# Designing a minibinder against a DUF2780 protein

The target was a DUF2780 domain-containing protein from Verrucomicrobiota, possibly just one domain of it. The site was mostly helical, with hydrophobic side chains set among several lysines.

Target sequence: MKTITRLLSTLALCALTIHTAQAFDLGKYTNKANEAISGGSTGSSQLLSLGTNLLKSFQGNEQATNAAKGLIKSFNAEHDLGVFNYYDQIKAAGLKPSQVQTWNDVKNPLSAIILERNFDFKESGLSDLVSKASGALQNNDSTSASNYLGQLKDAASLTSGQQLLLQKIQSNLFPVK

Starting minibinder, 63 residues: SEEADLLEQVAPIIEFFEILGADDAVEEIMKDAAEYFEEQGNPDLASFFRRRLRRIRRRRRRR

The two are predicted to dock like this:
């Protein structure tokens, strides 16, 4: 009786241990990303994912790694125009082909975070344009993103800061070589 | 190896939170990594993360 009960308890504990011995799960730290990114939950899980992809890919390239660190800090400080200075530094960092591919994969999704943060309209037509532009950026559909951003620029009364942010997003849309 | 693959995944995550100065997140990740490597039977890596965790906790107590 007791021996069988102890064996079943041991086997259940071993099965739970084996089942829970899975790979390290990045999703456990989503709340920590929200807390660490200043005041905002908008795009914090995307920034965690995109930022760690940059840091991993840029290992061994000190100039690119330093630019990626500055980019992450600028996102955290909500210095969104400053983020594009680090886009420029990344492009100048002498990226090898795999690093160029990572940069082309993440730069438009990063720009989508900036777009959503700075272009919050009450008018449903303008809000829909922002959503479409953001979706195109997240999917790396540079042509559709260019079209929706152009429509937004024409249809909305933008501040000079918003106009400059749109110009920076538009100038970085297409893949670099 | 599975352990080398995990270190490759964990290191950028730790670096991300270190860049942001998120000491609570860094401590939690190092604690979880130490527990994971202990469960995998790798006491050397578990000790590595525990030593870094103690270093961070000492630094925070001195403020």
């Amino acid at each position: 009786m007791k021996t069988i009960t102890r064996l079943l308890s041991t086997l259940a504990l071993c099965a739970l241990t084996i089942h829970t011995a899975q790979a390290f799960d990045l999703g456990k730290y989503t709340n920590k990303a929200n807390e660490a990114i200043s005041g905002g939950s908008t795009g914090s899980s995307q920034l965690l994912s995109l930022g760690t992809n940059l840091l991993k890919s840029f290992q061994g390239n000190e100039q690119a790694t330093n630019a990626a660190k500055g980019l992450i800090k600028s996102f955290n400080a909500e210095h969104d125009l400053g983020v594009f200075n680090y886009y420029d530094q990344i492009k100048a960092a002498g990226l090898k082909p795999s690093q160029v591919q990572t940069w082309n994969d993440v730069k438009n999704p990063l720009s989508a975070i900036i777009l959503e943060r700075n272009f919050d309209f009450k008018e449903s037509g303008l809000s829909d344009l922002v959503s479409k532009a953001s979706g195109a950026l997240q999917n790396n559909d540079s042509t559709s993103a260019s079209n929706y951003l152009g429509q937004l620029k024409d249809a909305a009364s933008l501040t000079s800061g918003q106009q400059l942010l749109l110009q920076k997003i538009q100038s970085n849309l297409f893949p670099v070589k | 190896s599975e352990e080398a693959d995990l270190l490759e995944q964990v290191a950028p995550i730790i670096e991300f939170f270190e860049i942001l100065g998120a000491d609570d997140a860094v401590e939690e990740i190092m604690k979880d990594a130490a527990e994971y490597f202990e469960e995998q039977g790798n006491p050397d890596l578990a000790s590595f993360f525990r030593r870094r965790l103690r270093r961070i906790r000492r630094r925070r107590r001195r403020r």

Initially, the binder's first helix laid Phe16, Phe17, Ile19 and Leu20 against the target's helices, while its second met target Phe24, Lys28, Tyr29 and Lys32. All structures and binding changes here came from computation, not measurement. Each candidate mutated the best binder so far, called the parent sequence.

## Candidate 1

The prediction was that p.Pro12Thr + p.Glu15Leu left binding about unchanged. Thr12 kept proline's contact with target Thr52 but lost Lys56. Leu15 still packed against target Leu55 but gave up the salt bridge to Lys69. Neither mutation was kept.

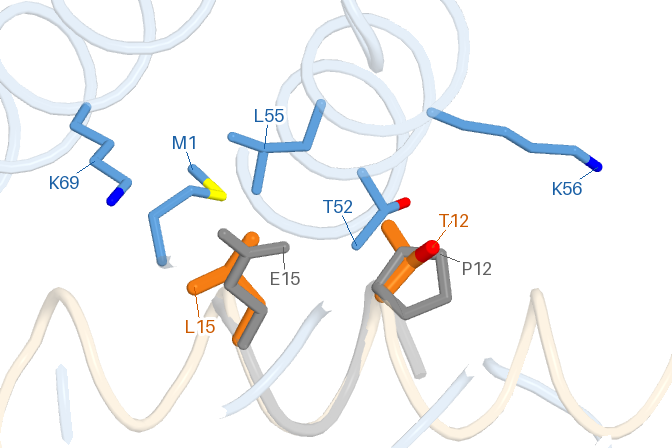
Mutations p.Pro12Thr + p.Glu15Leu near target Thr52, Leu55, Lys56 and Lys69, with old side chains gray, new ones orange and target residues blue. Only one of the repeated predictions is pictured each time, with dashes for its possible hydrogen bonds; a bond that most other predictions lack is treated as absent in the text.

## Candidate 2

With p.Asp32Ile + p.Gln40Phe, predicted affinity fell below that of the parent sequence, which stayed. No reliable pose emerged. Asp32 had formed a salt bridge with target Lys28 and a hydrogen bond with Tyr29, neither possible for an isoleucine side chain. Gln40 had made no steady contact.

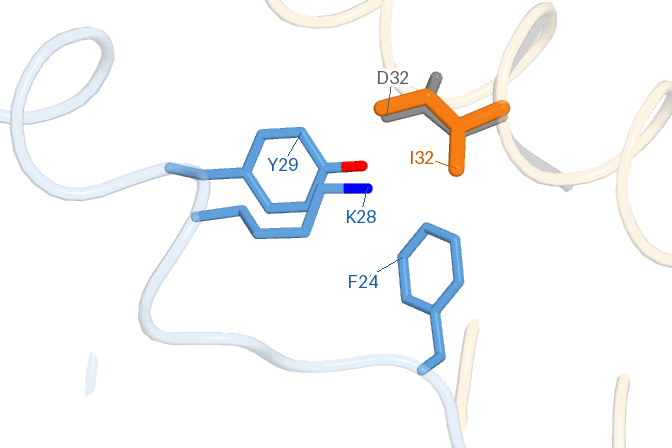
Mutation p.Asp32Ile near target Phe24, Lys28 and Tyr29.

## Candidate 3

What p.Gln9Met + p.Ile19Val + p.Leu20Met + p.Ala22Leu did to predicted binding was reduce it, and the set was dropped. Its placement was uncertain. Gln9 and Ala22 had only grazed the target, whereas Ile19 and Leu20 had both packed around target Ile72, making those mutations likelier causes.

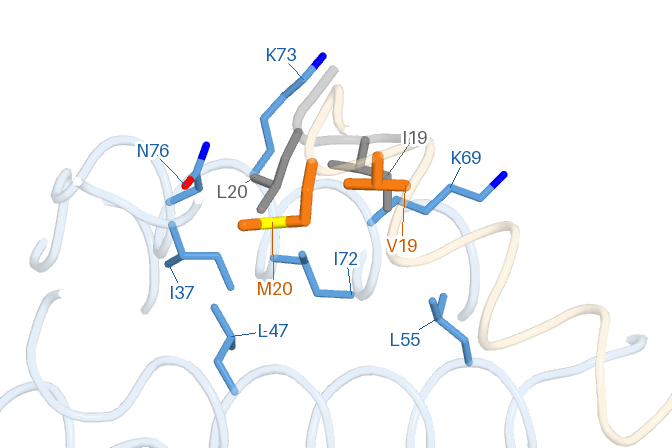
Mutations p.Ile19Val + p.Leu20Met near target Ile37, Leu55, Ile72 and Asn76.

## Candidate 4

The pair p.Pro12Thr + p.Ala25Asn was expected to weaken binding and was discarded. Thr12 traded target Lys56 for Leu55, and Asn25 only brushed target Lys32, where alanine had packed. Binder Phe17 also lost target Leu48. New contacts from binder Gln9 and Glu28 apparently did not compensate.

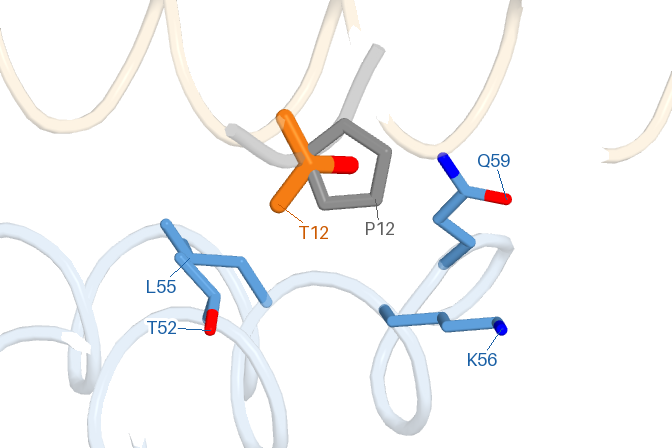
Mutation p.Pro12Thr near target Thr52, Leu55, Lys56 and Gln59.

## Candidate 5

For p.Ile13Leu + p.Ile19Trp, predicted affinity dropped sharply, so the parent sequence remained. The binder could not be placed with confidence. Ile13 had touched target Leu26, and Ile19 had sat among target Leu55, Lys69, Ile72 and Lys73, where tryptophan may have been too bulky.

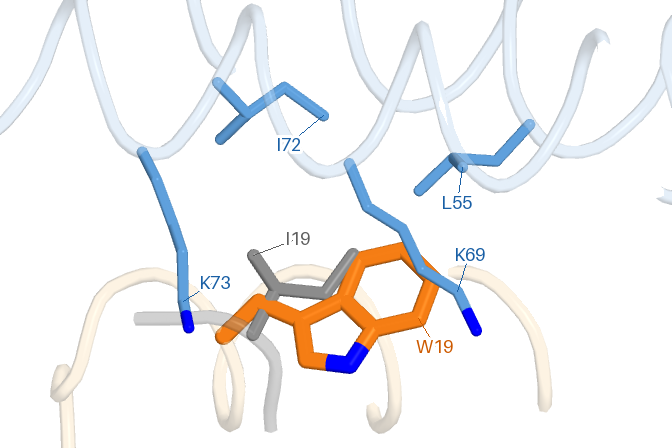
Mutation p.Ile19Trp near target Leu55, Lys69, Ile72 and Lys73.

## Candidate 6

The effect of p.Ile13Thr + p.Phe17Glu was a large loss of predicted binding, and both were rejected. No dependable pose was found. Ile13 had contacted target Leu26, and Phe17 had covered target Tyr29, Lys32, Ala33, Ala36 and Leu48. Polar replacements probably suited this largely nonpolar surface poorly.

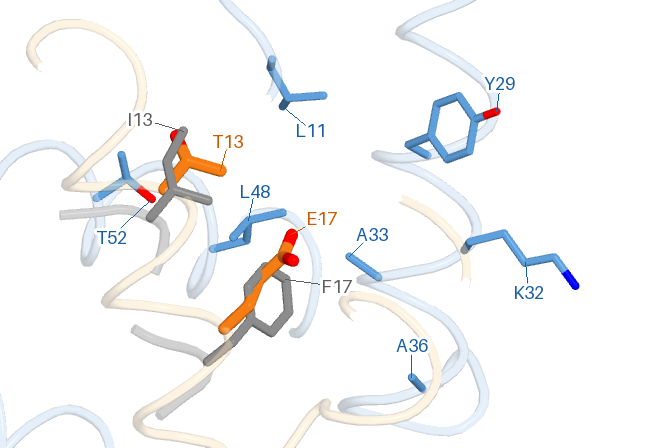
Mutations p.Ile13Thr + p.Phe17Glu near target Tyr29, Lys32, Ala33 and Leu48.

## Candidate 7

The prediction was that p.Phe16Val weakened binding, so phenylalanine stayed. Its ring had nestled against target Leu47, Leu48, Gly51, Thr52 and Ile72. The variant's pose was unresolved, but valine was presumably too short to fill that space.

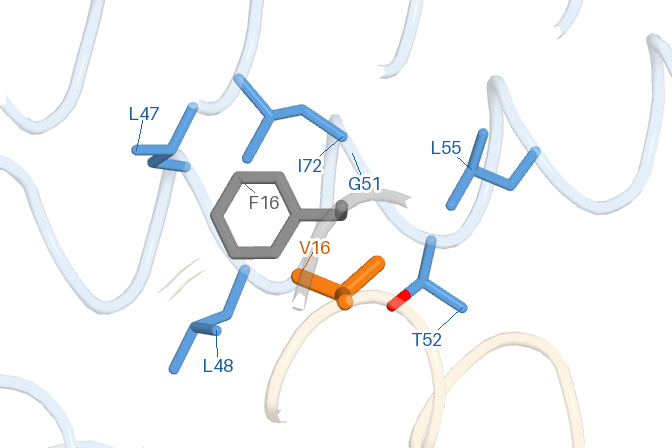
Mutation p.Phe16Val near target Leu47, Leu48, Gly51, Thr52 and Ile72.

## Candidate 8

With p.Glu15Leu + p.Ile19Ala + p.Glu28Asp + p.Tyr36Phe, predicted affinity rose, and this became the parent sequence. Leu15 packed against target Leu55 and Lys69, replacing the salt bridge with nonpolar contact. The smaller Ala19 retained only target Lys69 and Ile72.

Asp28 lost its packing on target Tyr29 but kept the salt bridge to Lys32. Phe36 packed against target Thr20 and Phe24, where tyrosine had merely skimmed the surface. The gain could not be assigned to any one mutation.

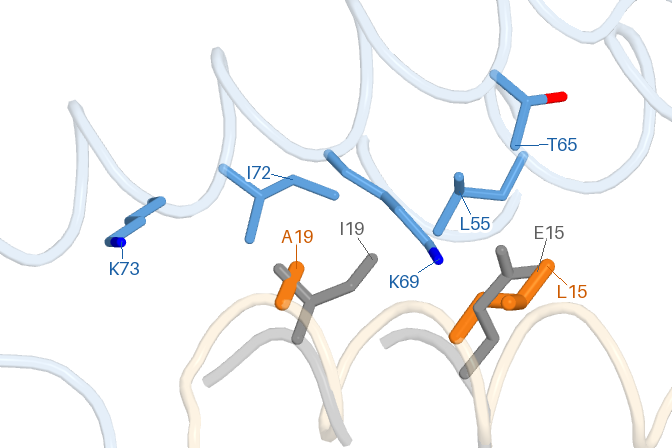
Mutations p.Glu15Leu + p.Ile19Ala near target Leu55, Thr65, Lys69 and Ile72.

## Candidate 9

What p.Glu8Tyr + p.Phe16Pro did to predicted binding was cut it severely, and neither was kept. The pose was unreliable. Glu8 had contacted target Lys56. Proline removed the Phe16 ring from the patch around target Leu48 and, lacking a backbone NH, may also have distorted the binder's first helix.

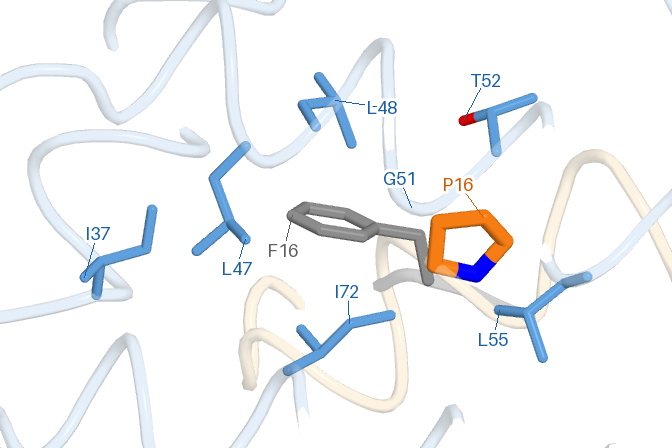
Mutation p.Phe16Pro near target Leu47, Leu48, Thr52 and Ile72.

## Candidate 10

The pair p.Ile13Phe + p.Met30Leu was predicted to strengthen binding and was carried forward. Phe13 met target Leu26 and Tyr29, as isoleucine had, perhaps covering them more fully. Binder Phe16 gained target Ala33, Ile37 and Leu55, while Phe17 lost Leu48. Binder position 30 made no steady contact before or after, though an indirect effect remained possible.

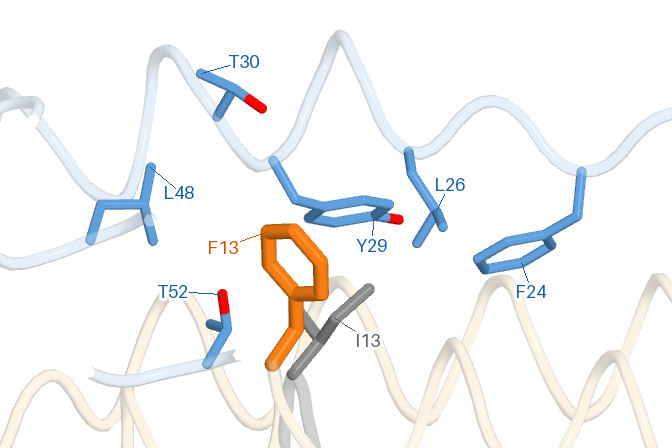
Mutation p.Ile13Phe near target Phe24, Leu26, Tyr29 and Thr30.

## Candidate 11

For p.Glu8Asp + p.Phe17Tyr + p.Ala19Gln + p.Leu20Val, predicted affinity decreased, leaving the parent sequence in place. The shorter Asp8 lost target Lys56 and the backbone hydrogen bond to Gln59, and Val20 lost target Ala36 and Ile72. Tyr17 exchanged target Lys32 for Leu48, and Gln19 added target Lys73. Lost reach plausibly outweighed the additions.

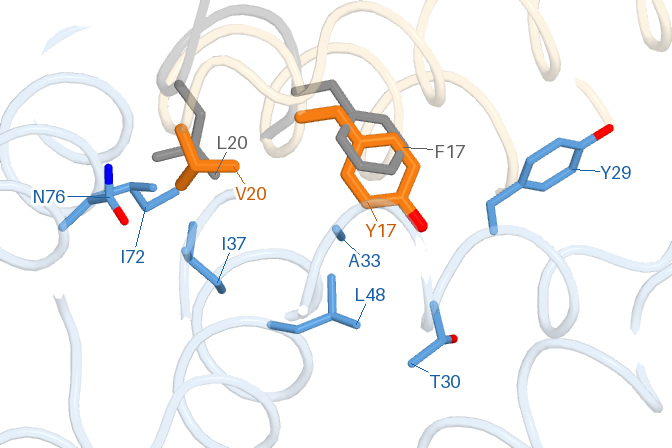
Mutations p.Phe17Tyr + p.Leu20Val near target Tyr29, Ile37, Leu48 and Ile72.

## Candidate 12

The effect of p.Pro12Thr alone was to improve predicted binding, and it joined the parent sequence. Proline had packed against target Thr52, Leu55 and Lys56. Threonine kept Thr52 and formed a hydrogen bond to target Gln59, while binder Leu6 and Gln9 reached target Leu26. That bond had been absent in candidates 1 and 4, suggesting that the benefit depended on the surrounding sequence.

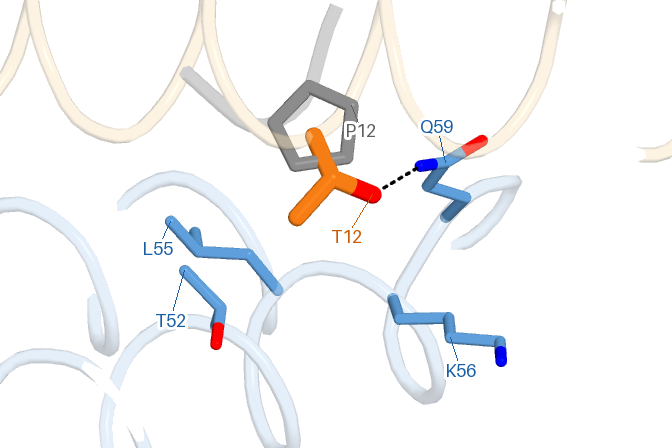
Mutation p.Pro12Thr near target Thr52, Leu55, Lys56 and Gln59.

## Candidate 13

The prediction was that p.Glu8Lys + p.Phe36Tyr strengthened binding, and both were adopted. Lys8 preserved the packing on target Lys56 and the backbone hydrogen bond to Gln59. The restored Tyr36 lay against target Ala23 and Phe24, just as phenylalanine had. These unchanged contacts did not explain the gain.

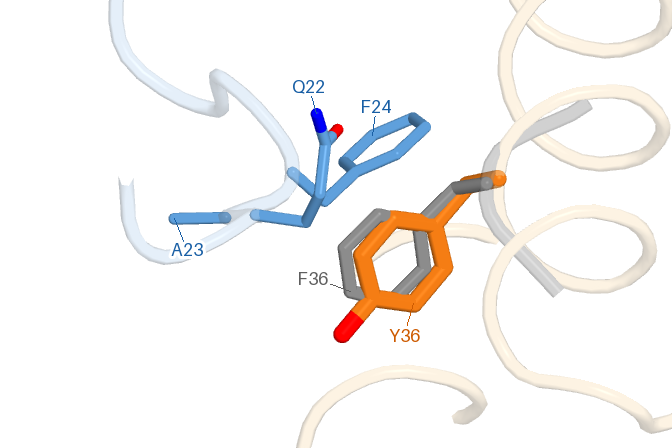
Mutation p.Phe36Tyr near target Gln22, Ala23 and Phe24.

## Candidate 14

With p.Ala22Tyr + p.Gln40Met, predicted affinity declined, and the pair was dropped. In the binder's loop, Tyr22 packed against target Ala36 and hydrogen-bonded to its backbone, where alanine had scarcely made contact. Met40 lost glutamine's faint contact with target Gln22. Binder Leu20 also lost target Ile37, possibly the greater cost.

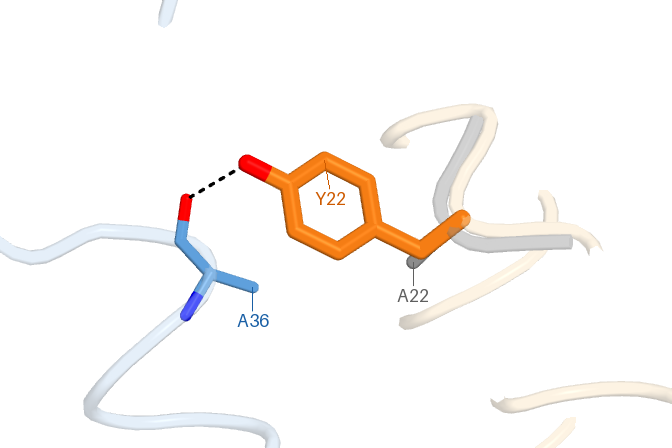
Mutation p.Ala22Tyr beside target Ala36.

## Candidate 15

What p.Asp28Glu did to predicted binding was essentially nothing, so aspartate stayed. The longer glutamate formed salt bridges with both target Lys28 and Lys32, but the backbone hydrogen bond to target Tyr29 disappeared. These changes may have offset each other.

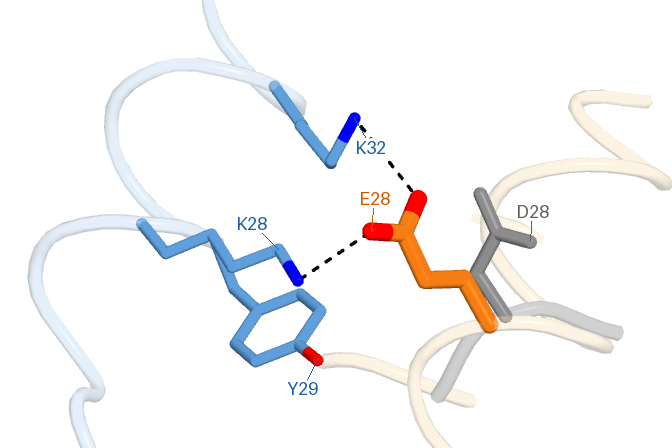
Mutation p.Asp28Glu near target Lys28, Tyr29 and Lys32.

## Candidate 16

The mutation p.Leu20Trp was expected to weaken binding greatly and was rejected. Leucine had fitted among target Ala36, Ile37, Ile72 and Asn76. Tryptophan left Asn76, spread to target Leu55, Lys69 and Lys73, and formed new hydrogen bonds. However, binder Lys8 and Thr12 lost their bonds to target Gln59, suggesting that the large ring displaced the helix.

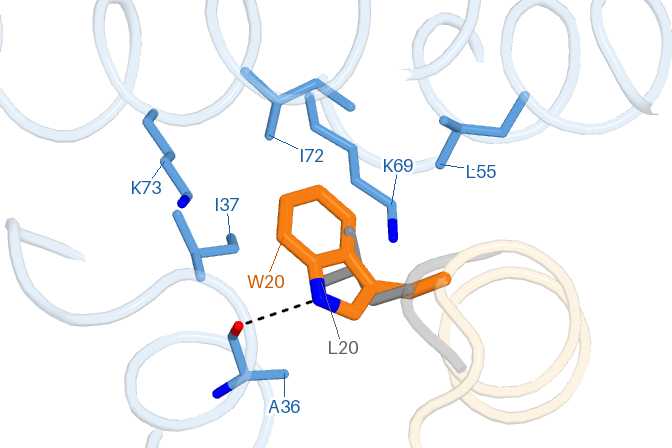
Mutation p.Leu20Trp near target Ala36, Ile37, Leu55, Lys69 and Ile72.

## Candidate 17

For p.Phe16Trp + p.Phe17Met, predicted affinity fell steeply, and the parent sequence stood. Trp16 gained target Leu47, Gly51 and a hydrogen bond to Thr52, but left Ala33 and Ile37. Met17 held only target Ala33, losing Tyr29 and Lys32. Binder Leu6 also lost target Phe24 and Leu26, so the helix had probably shifted.

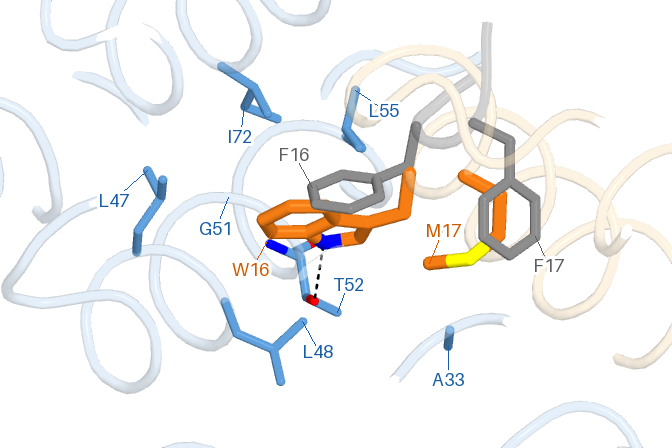
Mutations p.Phe16Trp + p.Phe17Met near target Ala33, Leu48, Thr52 and Ile72.

## Candidate 18

The set p.Glu3Leu + p.Val26Ile + p.Asp28Glu + p.Arg60Trp had almost no effect on predicted binding and was not kept. Glu28 repeated the exchange seen in candidate 15. The other mutated positions had no steady target contact before or after.

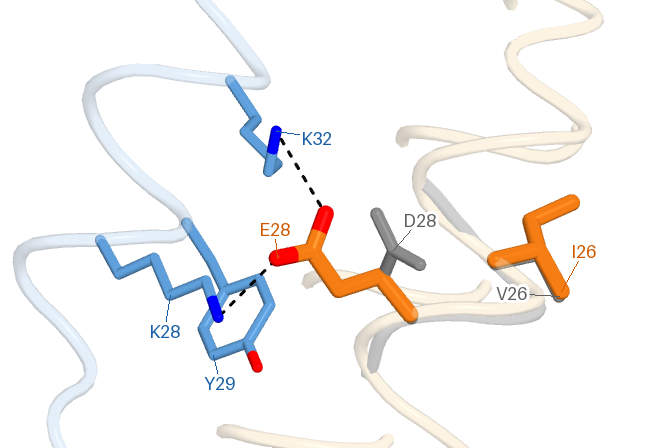
Mutations p.Val26Ile + p.Asp28Glu, with target Lys28, Tyr29 and Lys32.

## What the predictions favored

Candidate 13 was the best overall, with a confidently modelled interface and far better predicted binding than the start. It carried p.Glu8Lys + p.Pro12Thr + p.Ile13Phe + p.Glu15Leu + p.Ile19Ala + p.Glu28Asp + p.Met30Leu.

Final sequence: SEEADLLKQVATFILFFEALGADDAVEDILKDAAEYFEEQGNPDLASFFRRRLRRIRRRRRRR

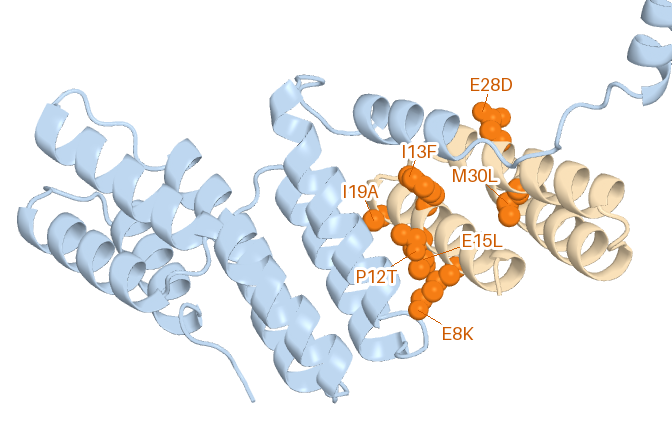
The final complex, with the target pale blue, the binder pale orange and side chains that differ from the start as orange spheres.

The predictions favored a hydrophobic face on the binder's first helix. Phe16 sat among target Ile37, Leu48, Leu55 and Ile72, with Leu20 beside it, while Phe13 and Phe17 met target Tyr29. Leu15 and a small Ala19 lay against target Lys69, although neither was tested alone.

Polar contacts bordered this face. Binder Thr12 hydrogen-bonded to target Gln59, either acidic residue at binder position 28 paired with target Lys32, and binder Asp32 paired with target Lys28. Nearby, an aromatic ring at binder position 36 covered target Phe24.

The clearest things to avoid were shrinking Phe16 to valine and enlarging Leu20 to tryptophan. Evidence from combined mutations also argued against tryptophan at binder positions 16 or 19, proline at 16, replacing Phe17 and removing the charge at 32. Overall, the predictions favored side chains that fitted the site over those that simply touched more of it.